User: What surface of the target does this binder cover? The target is a bacterial response regulator, possibly a single domain of it.

Target: MAAHRIMIVDDELDFGTTLAERLELRGFAAKAVGGAEEAMAALAADWRPDVVLLDLMMPGVDGLATLDLIKQRDPGIQVIILTGHGSTESGIIGMQRGLFDYLMKPVDIGELVARINEAGDR

Starting minibinder: MSEVERIIEEFDEIFRLEVNGLKDGDSPEAKEAKARFRERYRDQPEFMEKVLAFLDRQIERLKRQ

Backbone model:
Amino acid sequence: MAAHRIMIVDDELDFGTTLAERLELRGFAAKAVGGAEEAMAALAADWRPDVVLLDLMMPGVDGLATLDLIKQRDPGIQVIILTGHGSTESGIIGMQRGLFDYLMKPVDIGELVARINEAGDR
Amino acid sequence: MSEVERIIEEFDEIFRLEVNGLKDGDSPEAKEAKARFRERYRDQPEFMEKVLAFLDRQIERLKRQ
């Protein structure tokens, strides 16, 4: 059975690559990119994730706009926002735009894996 | 008022009622507010349940402080 493919979009690449490694130890295929432009480039190159872990608070980038771009490109890609600074408003807006879930850093890795599997099994 | 603003206000009201009810272990007002929310968004059940699950997670985080 193929493991879910996970893309992590976070400008803090040390965090993103460490998280990708932890997810790979758990059987996922994971890739970390540093921002929206790299994420969209990967989708254009046919590297299609089942689940995207997306940070909202990237400099110069609107994270909710990134969610919209991903969903416009492929509505079947499930997006989980994983952010250190969230708000009720951004969570509600994300849910309206097709977000699968909205998680605050720090997140328990077991909880994150459960949400990823739930999103990917859609 | 936009639909998003209305949803946020309703979310905040349910959250406030839940927090106020923590001391008593029960909030019938929060249950009623959730029921109104479910009825209003019954034609969008996935969105509605995601919002309520998000609210429940925010309450659980508060309880752990």

Model: The binder's first and third helices cover a target helix bearing T88, I92 and M95, the loop after it, and the strand carrying D101, Y102 and M104. Residues numbered up to 65 here are the binder's, and higher numbers are the target's. All structures and outcomes come from computational predictions of the interface, not from measurements.

User: Binder I7 rests against target I92. If the binder carries I7→F, is its binding predicted to get stronger?

Model: No, it is predicted to weaken. The mutant has no reliable placement on the target, perhaps because an aromatic ring is too bulky beside I92. The starting design remains the parent sequence, the best so far.

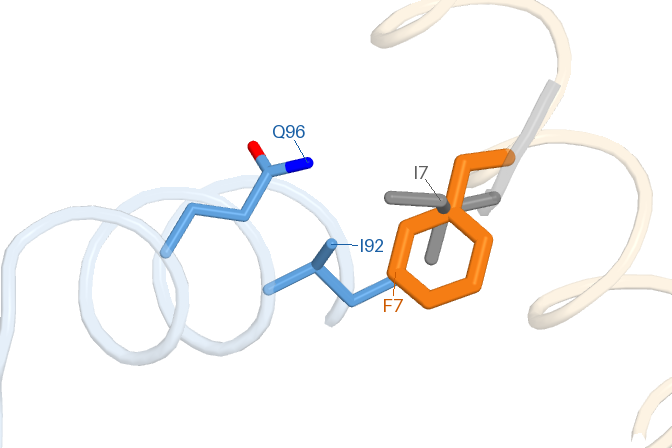
I7→F near target I92 and Q96, with the old side chain gray, the new one orange and target residues blue. The close-ups each come from a single predicted structure, whose polar contacts are dashed; a bond that most other predictions lack is treated as absent in the text.

User: F54, on the third helix, lies against T88, G91, M95 and Y102. Does F54→N make this a better binder?

Model: Yes, by the prediction, and it is carried forward. N54 still touches M95 and Y102, and hydrogen-bonds to D101 and to Y102, including its backbone. Binder Q58 also gains a hydrogen bond to Y102, while E46 loses its salt bridge with R122. The small amide probably satisfies polar groups along the strand that a phenyl ring cannot.

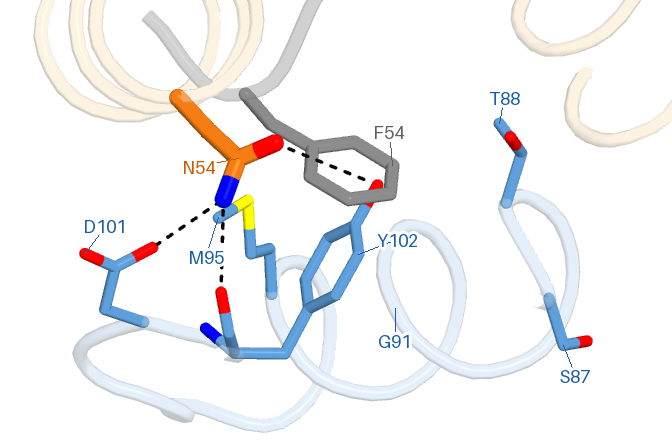
F54→N with target T88, G91, M95, D101 and Y102.

User: K50 touches M95 and hydrogen-bonds to the backbone of L99. Is K50→Y an improvement or a regression over the parent sequence?

Model: A large predicted regression, with no dependable bound structure. Lysine's slender chain can run along M95 and offer its amine to the loop, a combination a rigid ring probably cannot reproduce.

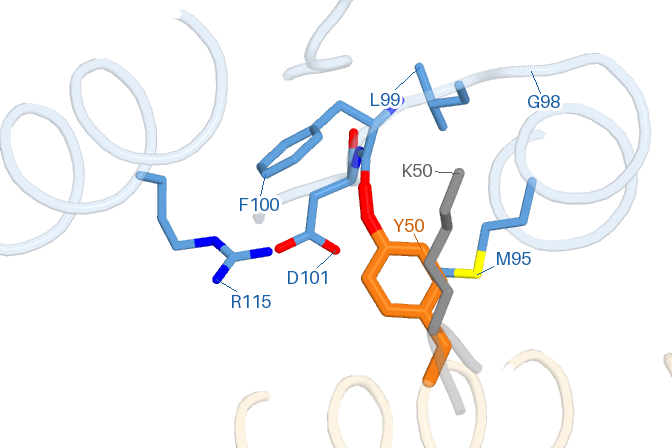
K50→Y with target M95, L99, F100 and D101.

User: V51 contacts I92, while R61 touches M104 and hydrogen-bonds to the backbone of M104 and P106. If we make V51→I/R61→K, do we lose affinity?

Model: No, predicted affinity rises, and both mutations join the parent sequence. The larger I51 reaches M95 as well as I92. K61 keeps the backbone hydrogen bonds and lies against E111, forming a salt bridge. Better nonpolar packing and the charge pair could each help, but their contributions cannot be separated.

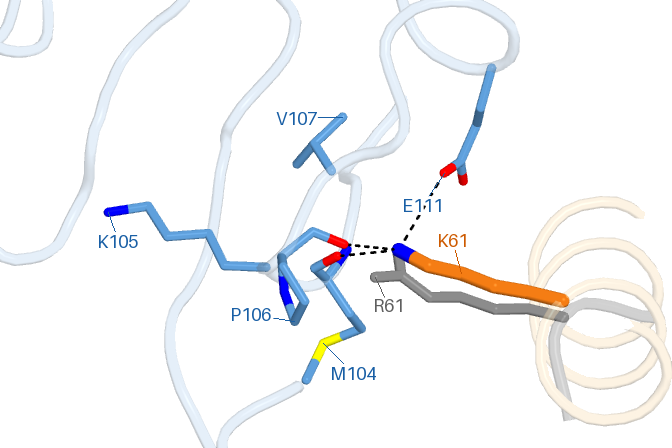
The R61→K mutation with target M104, P106 and E111.

User: N54 sits against M95 and hydrogen-bonds to D101 and Y102. Would N54→R strengthen binding?

Model: No, modelled binding is far weaker, and the binder's position becomes uncertain. Arginine could in principle pair with D101, but it is probably too long for a site where asparagine already reaches the strand.

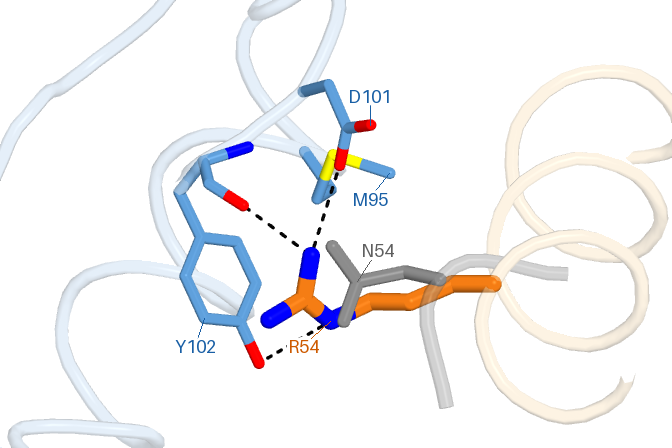
N54→R with target M95, D101 and Y102.

User: F47 leans on M95 and Q96. Is the binder any better with F47→N?

Model: No, it is predicted to be about the same, so the parent sequence keeps F47. N47 trades the ring's packing for a hydrogen bond to Q96. The even exchange suggests that this position does not need a large hydrophobic side chain.

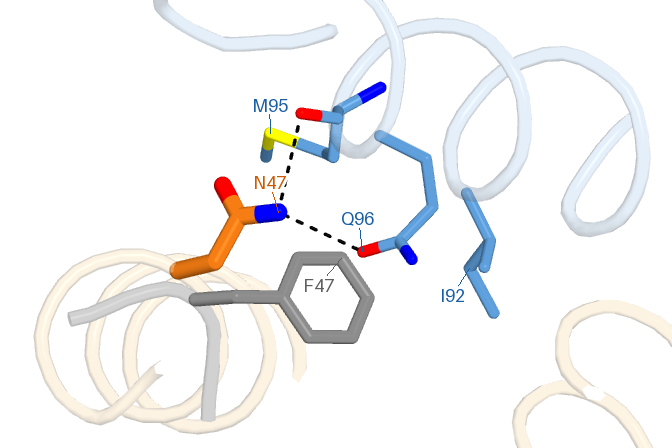
F47→N with target I92, M95 and Q96.

User: What about F47→M, at that same spot against M95 and Q96: improvement or regression?

Model: A regression in predicted binding. M47 touches the same residues, but binder I51 loses its contact with M95. The long, flexible chain may disturb its neighbor's packing without adding anything of its own.

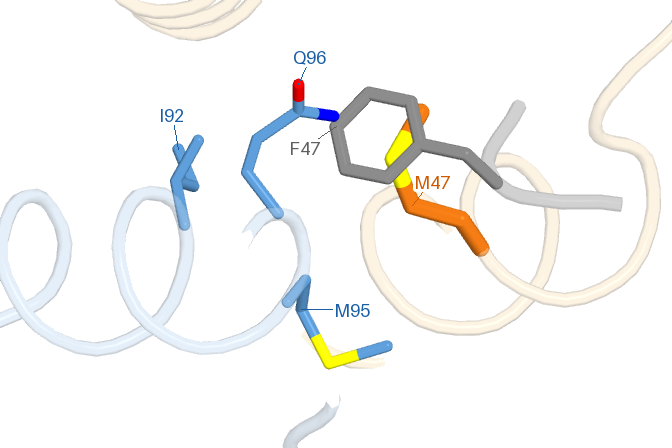
F47→M beside target I92, M95 and Q96.

User: On the first helix, I7 meets I92, and F11 meets T88 and I92. Does I7→H/F11→Y cost affinity?

Model: Yes, computed affinity falls sharply, and no trustworthy binding arrangement emerges. Both mutations bring polar groups to the hydrophobic contact around I92, where they may be buried without partners. Either or both could be responsible.

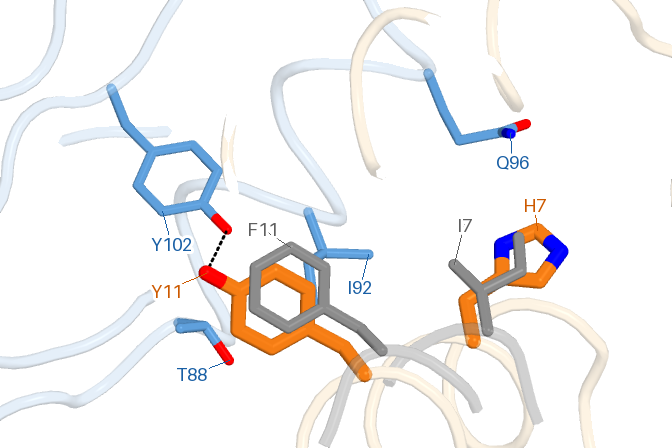
I7→H/F11→Y with target T88, I92, Q96 and Y102.

User: Q58 hydrogen-bonds to Y102 and touches M104. With Q58→F, would binding get stronger?

Model: No, it is expected to weaken greatly. The prediction cannot place this mutant with confidence, so the cause is uncertain, but a rigid ring may not fit where glutamine lies along the strand.

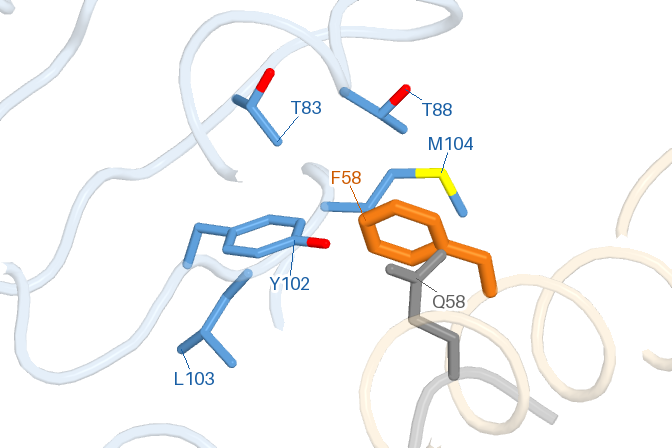
Q58→F with target T88, Y102 and M104.

User: K50 now contacts M95, F100 and the L99 backbone. R57 forms a salt bridge with D101 and lies against R115, despite their like charges. Does K50→D/R57→A make a better binder?

Model: No, a far worse one in the prediction, with no reliable docking. The pair removes positive charges near D101 and introduces a short acidic side chain that cannot donate lysine's hydrogen bond. That plausibly undoes the polar attachment, though the loss cannot be assigned to either mutation.

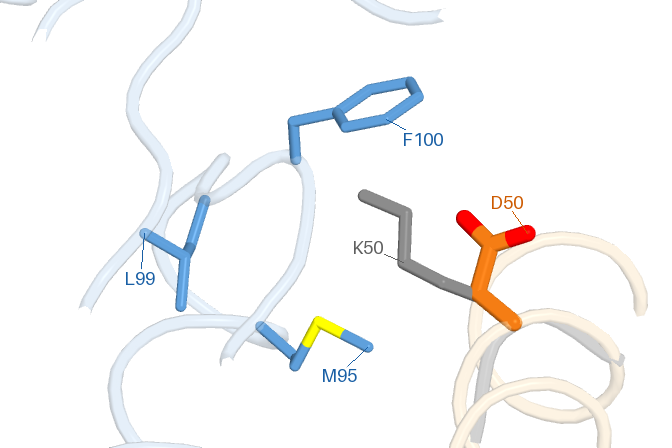
K50→D near target M95, L99 and F100, with the mutant laid onto the parent sequence's pose.

User: F11 covers T88 and I92, and R57 pairs with D101. Is F11→L/R57→M a step forward or back?

Model: A long step back in predicted binding. L11 only grazes I92, and M57 lies against E111 with no salt bridge to D101. Binder I51 moves from M95 to Y102, and the hydrogen bonds from K50 to the L99 backbone and from N54 to Y102 are lost. The interface appears to shift, possibly because both helices lose a foothold.

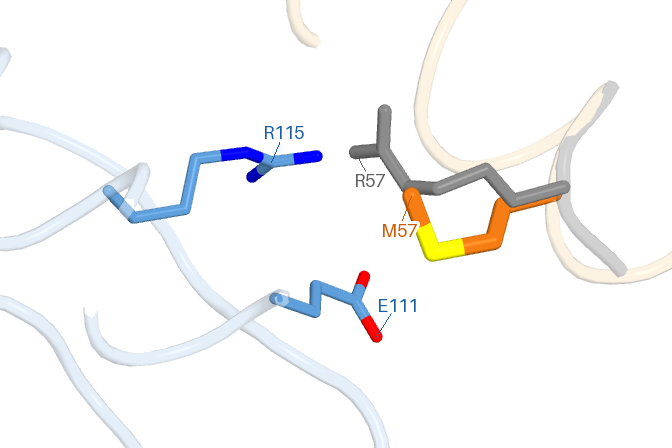
R57→M near target E111 and R115, with the old binder laid onto the new pose.

User: I8 sits against E89 and I92. If we make I8→T, do we lose affinity?

Model: No, we gain it in the model, and T8 enters the parent sequence. It touches T88 and E89, and binder V4 now reaches E89 too. A smaller, partly polar side chain probably suits these polar neighbors better, even though binder E5 ends up near the like-charged E89.

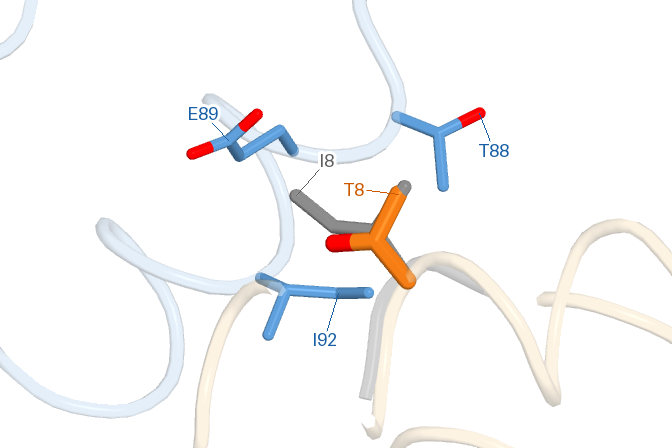
I8→T with target T88, E89 and I92.

User: F47 still rests on M95 and Q96. Would F47→V make binding stronger?

Model: Yes, predicted binding strengthens, and V47 is kept. It touches the same residues, while binder V4 shifts from E89 to I92 and Q58 loses its hydrogen bond to Y102. A compact nonpolar side chain may let the helices settle better than phenylalanine or methionine does, though the contacts do not fully explain the gain.

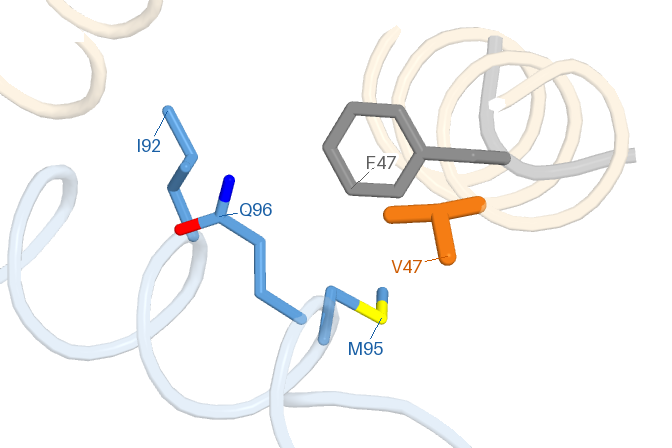
F47→V with target I92, M95 and Q96.

User: R57 still pairs with D101 and lies alongside R115. Does R57→M on its own improve the binder?

Model: No, it is predicted to be far worse. M57 touches L103 and cannot form the salt bridge, and binder K61 no longer rests against E111. Whatever is gained by removing a positive charge near R115 seems much smaller than what arginine provides.

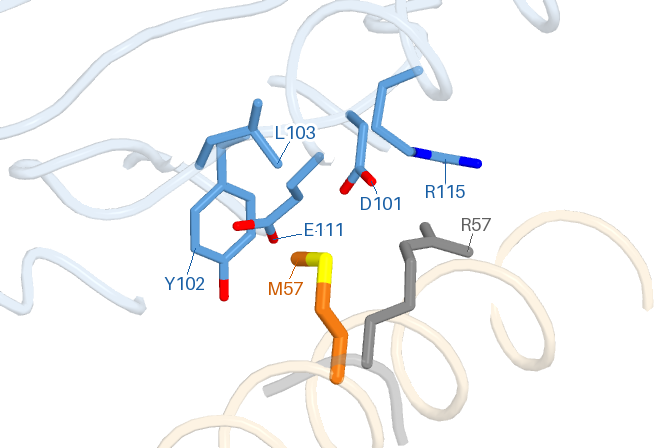
R57→M with target D101, L103, E111 and R115.

User: Is R57→K, at the same position between D101 and R115, an improvement or a regression?

Model: A large regression, as computed. K57 forms salt bridges with D101 and E118 and still lies against R115, so the contacts do not explain the drop. Charge alone appears insufficient, and arginine's flat guanidinium group may fit here in a way that lysine's amine cannot.

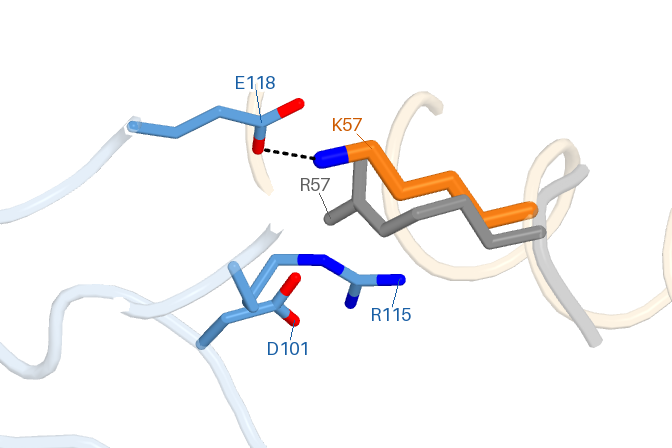
R57→K with target D101, R115 and E118.

User: T8 touches T88 and E89. Do we give up affinity with T8→H?

Model: Yes, predicted affinity drops steeply. H8 contacts E89 and I92, and binder Q44 gains a hydrogen bond to Q96. However, binder V4 moves back to E89, and both V4 and I51 lose I92. The ring probably crowds them away, suggesting that size matters here as well as polarity.

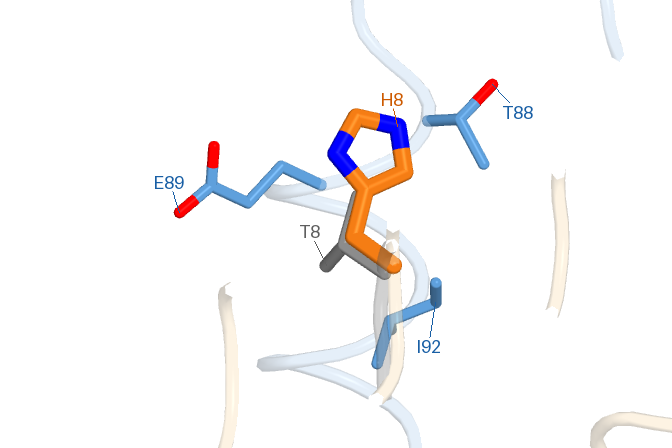
T8→H with target T88, E89 and I92.

User: I7 contacts I92, and Q58 contacts M104. If the binder carries I7→Y/Q58→S, does binding get stronger?

Model: No, it is predicted to become much weaker, with no convincing bound arrangement. Tyrosine may crowd I92, as phenylalanine seems to at this position, and serine may be too short to reach M104. The two effects cannot be told apart.

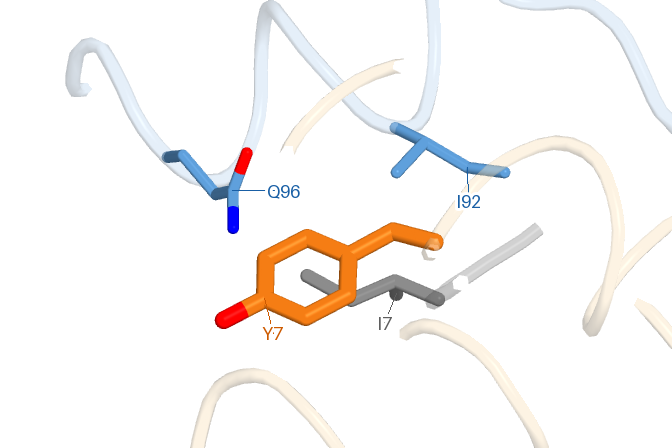
The I7→Y mutation with target I92 and Q96.

User: Which design comes out best overall?

Model: The one carrying I8→T/F47→V/V51→I/F54→N/R61→K. Its predicted binding is far better than the starting design's, and its interface is modelled with confidence.

Final sequence: MSEVERITEEFDEIFRLEVNGLKDGDSPEAKEAKARFRERYRDQPEVMEKILANLDRQIEKLKRQ

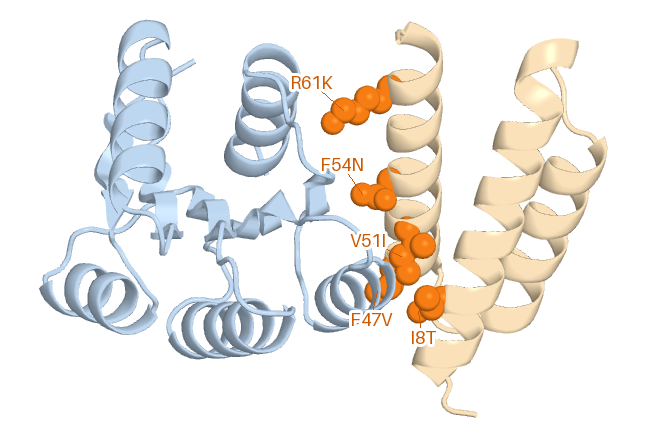
The final complex, with the target pale blue, the binder pale orange and the side chains that differ from the start as orange spheres.

User: So what does this target want from a binder?

Model: The predictions favor close-fitting nonpolar side chains over the target's I92 and M95, supplied by binder V4, I7, F11, V47 and I51. Position 47 does best with compact valine and tolerates asparagine, while position 8 prefers small, partly polar threonine beside T88 and E89. F11 is replaced only alongside other mutations, so its individual importance is less certain.

Along the target's loop and strand, they favor polar side chains of the right reach: lysine at 50 for the L99 backbone, asparagine at 54 for D101 and Y102, and specifically arginine at 57 for D101. Q58 lies against M104, and K61, which arrives together with I51, meets the M104 and P106 backbone and pairs with E111.

They argue against aromatic rings at positions 7, 8, 50 and 58, methionine at 47, and large side chains at 54. Position 57 also shows why keeping a charge is not enough, since even lysine there is predicted to bind far less well than arginine.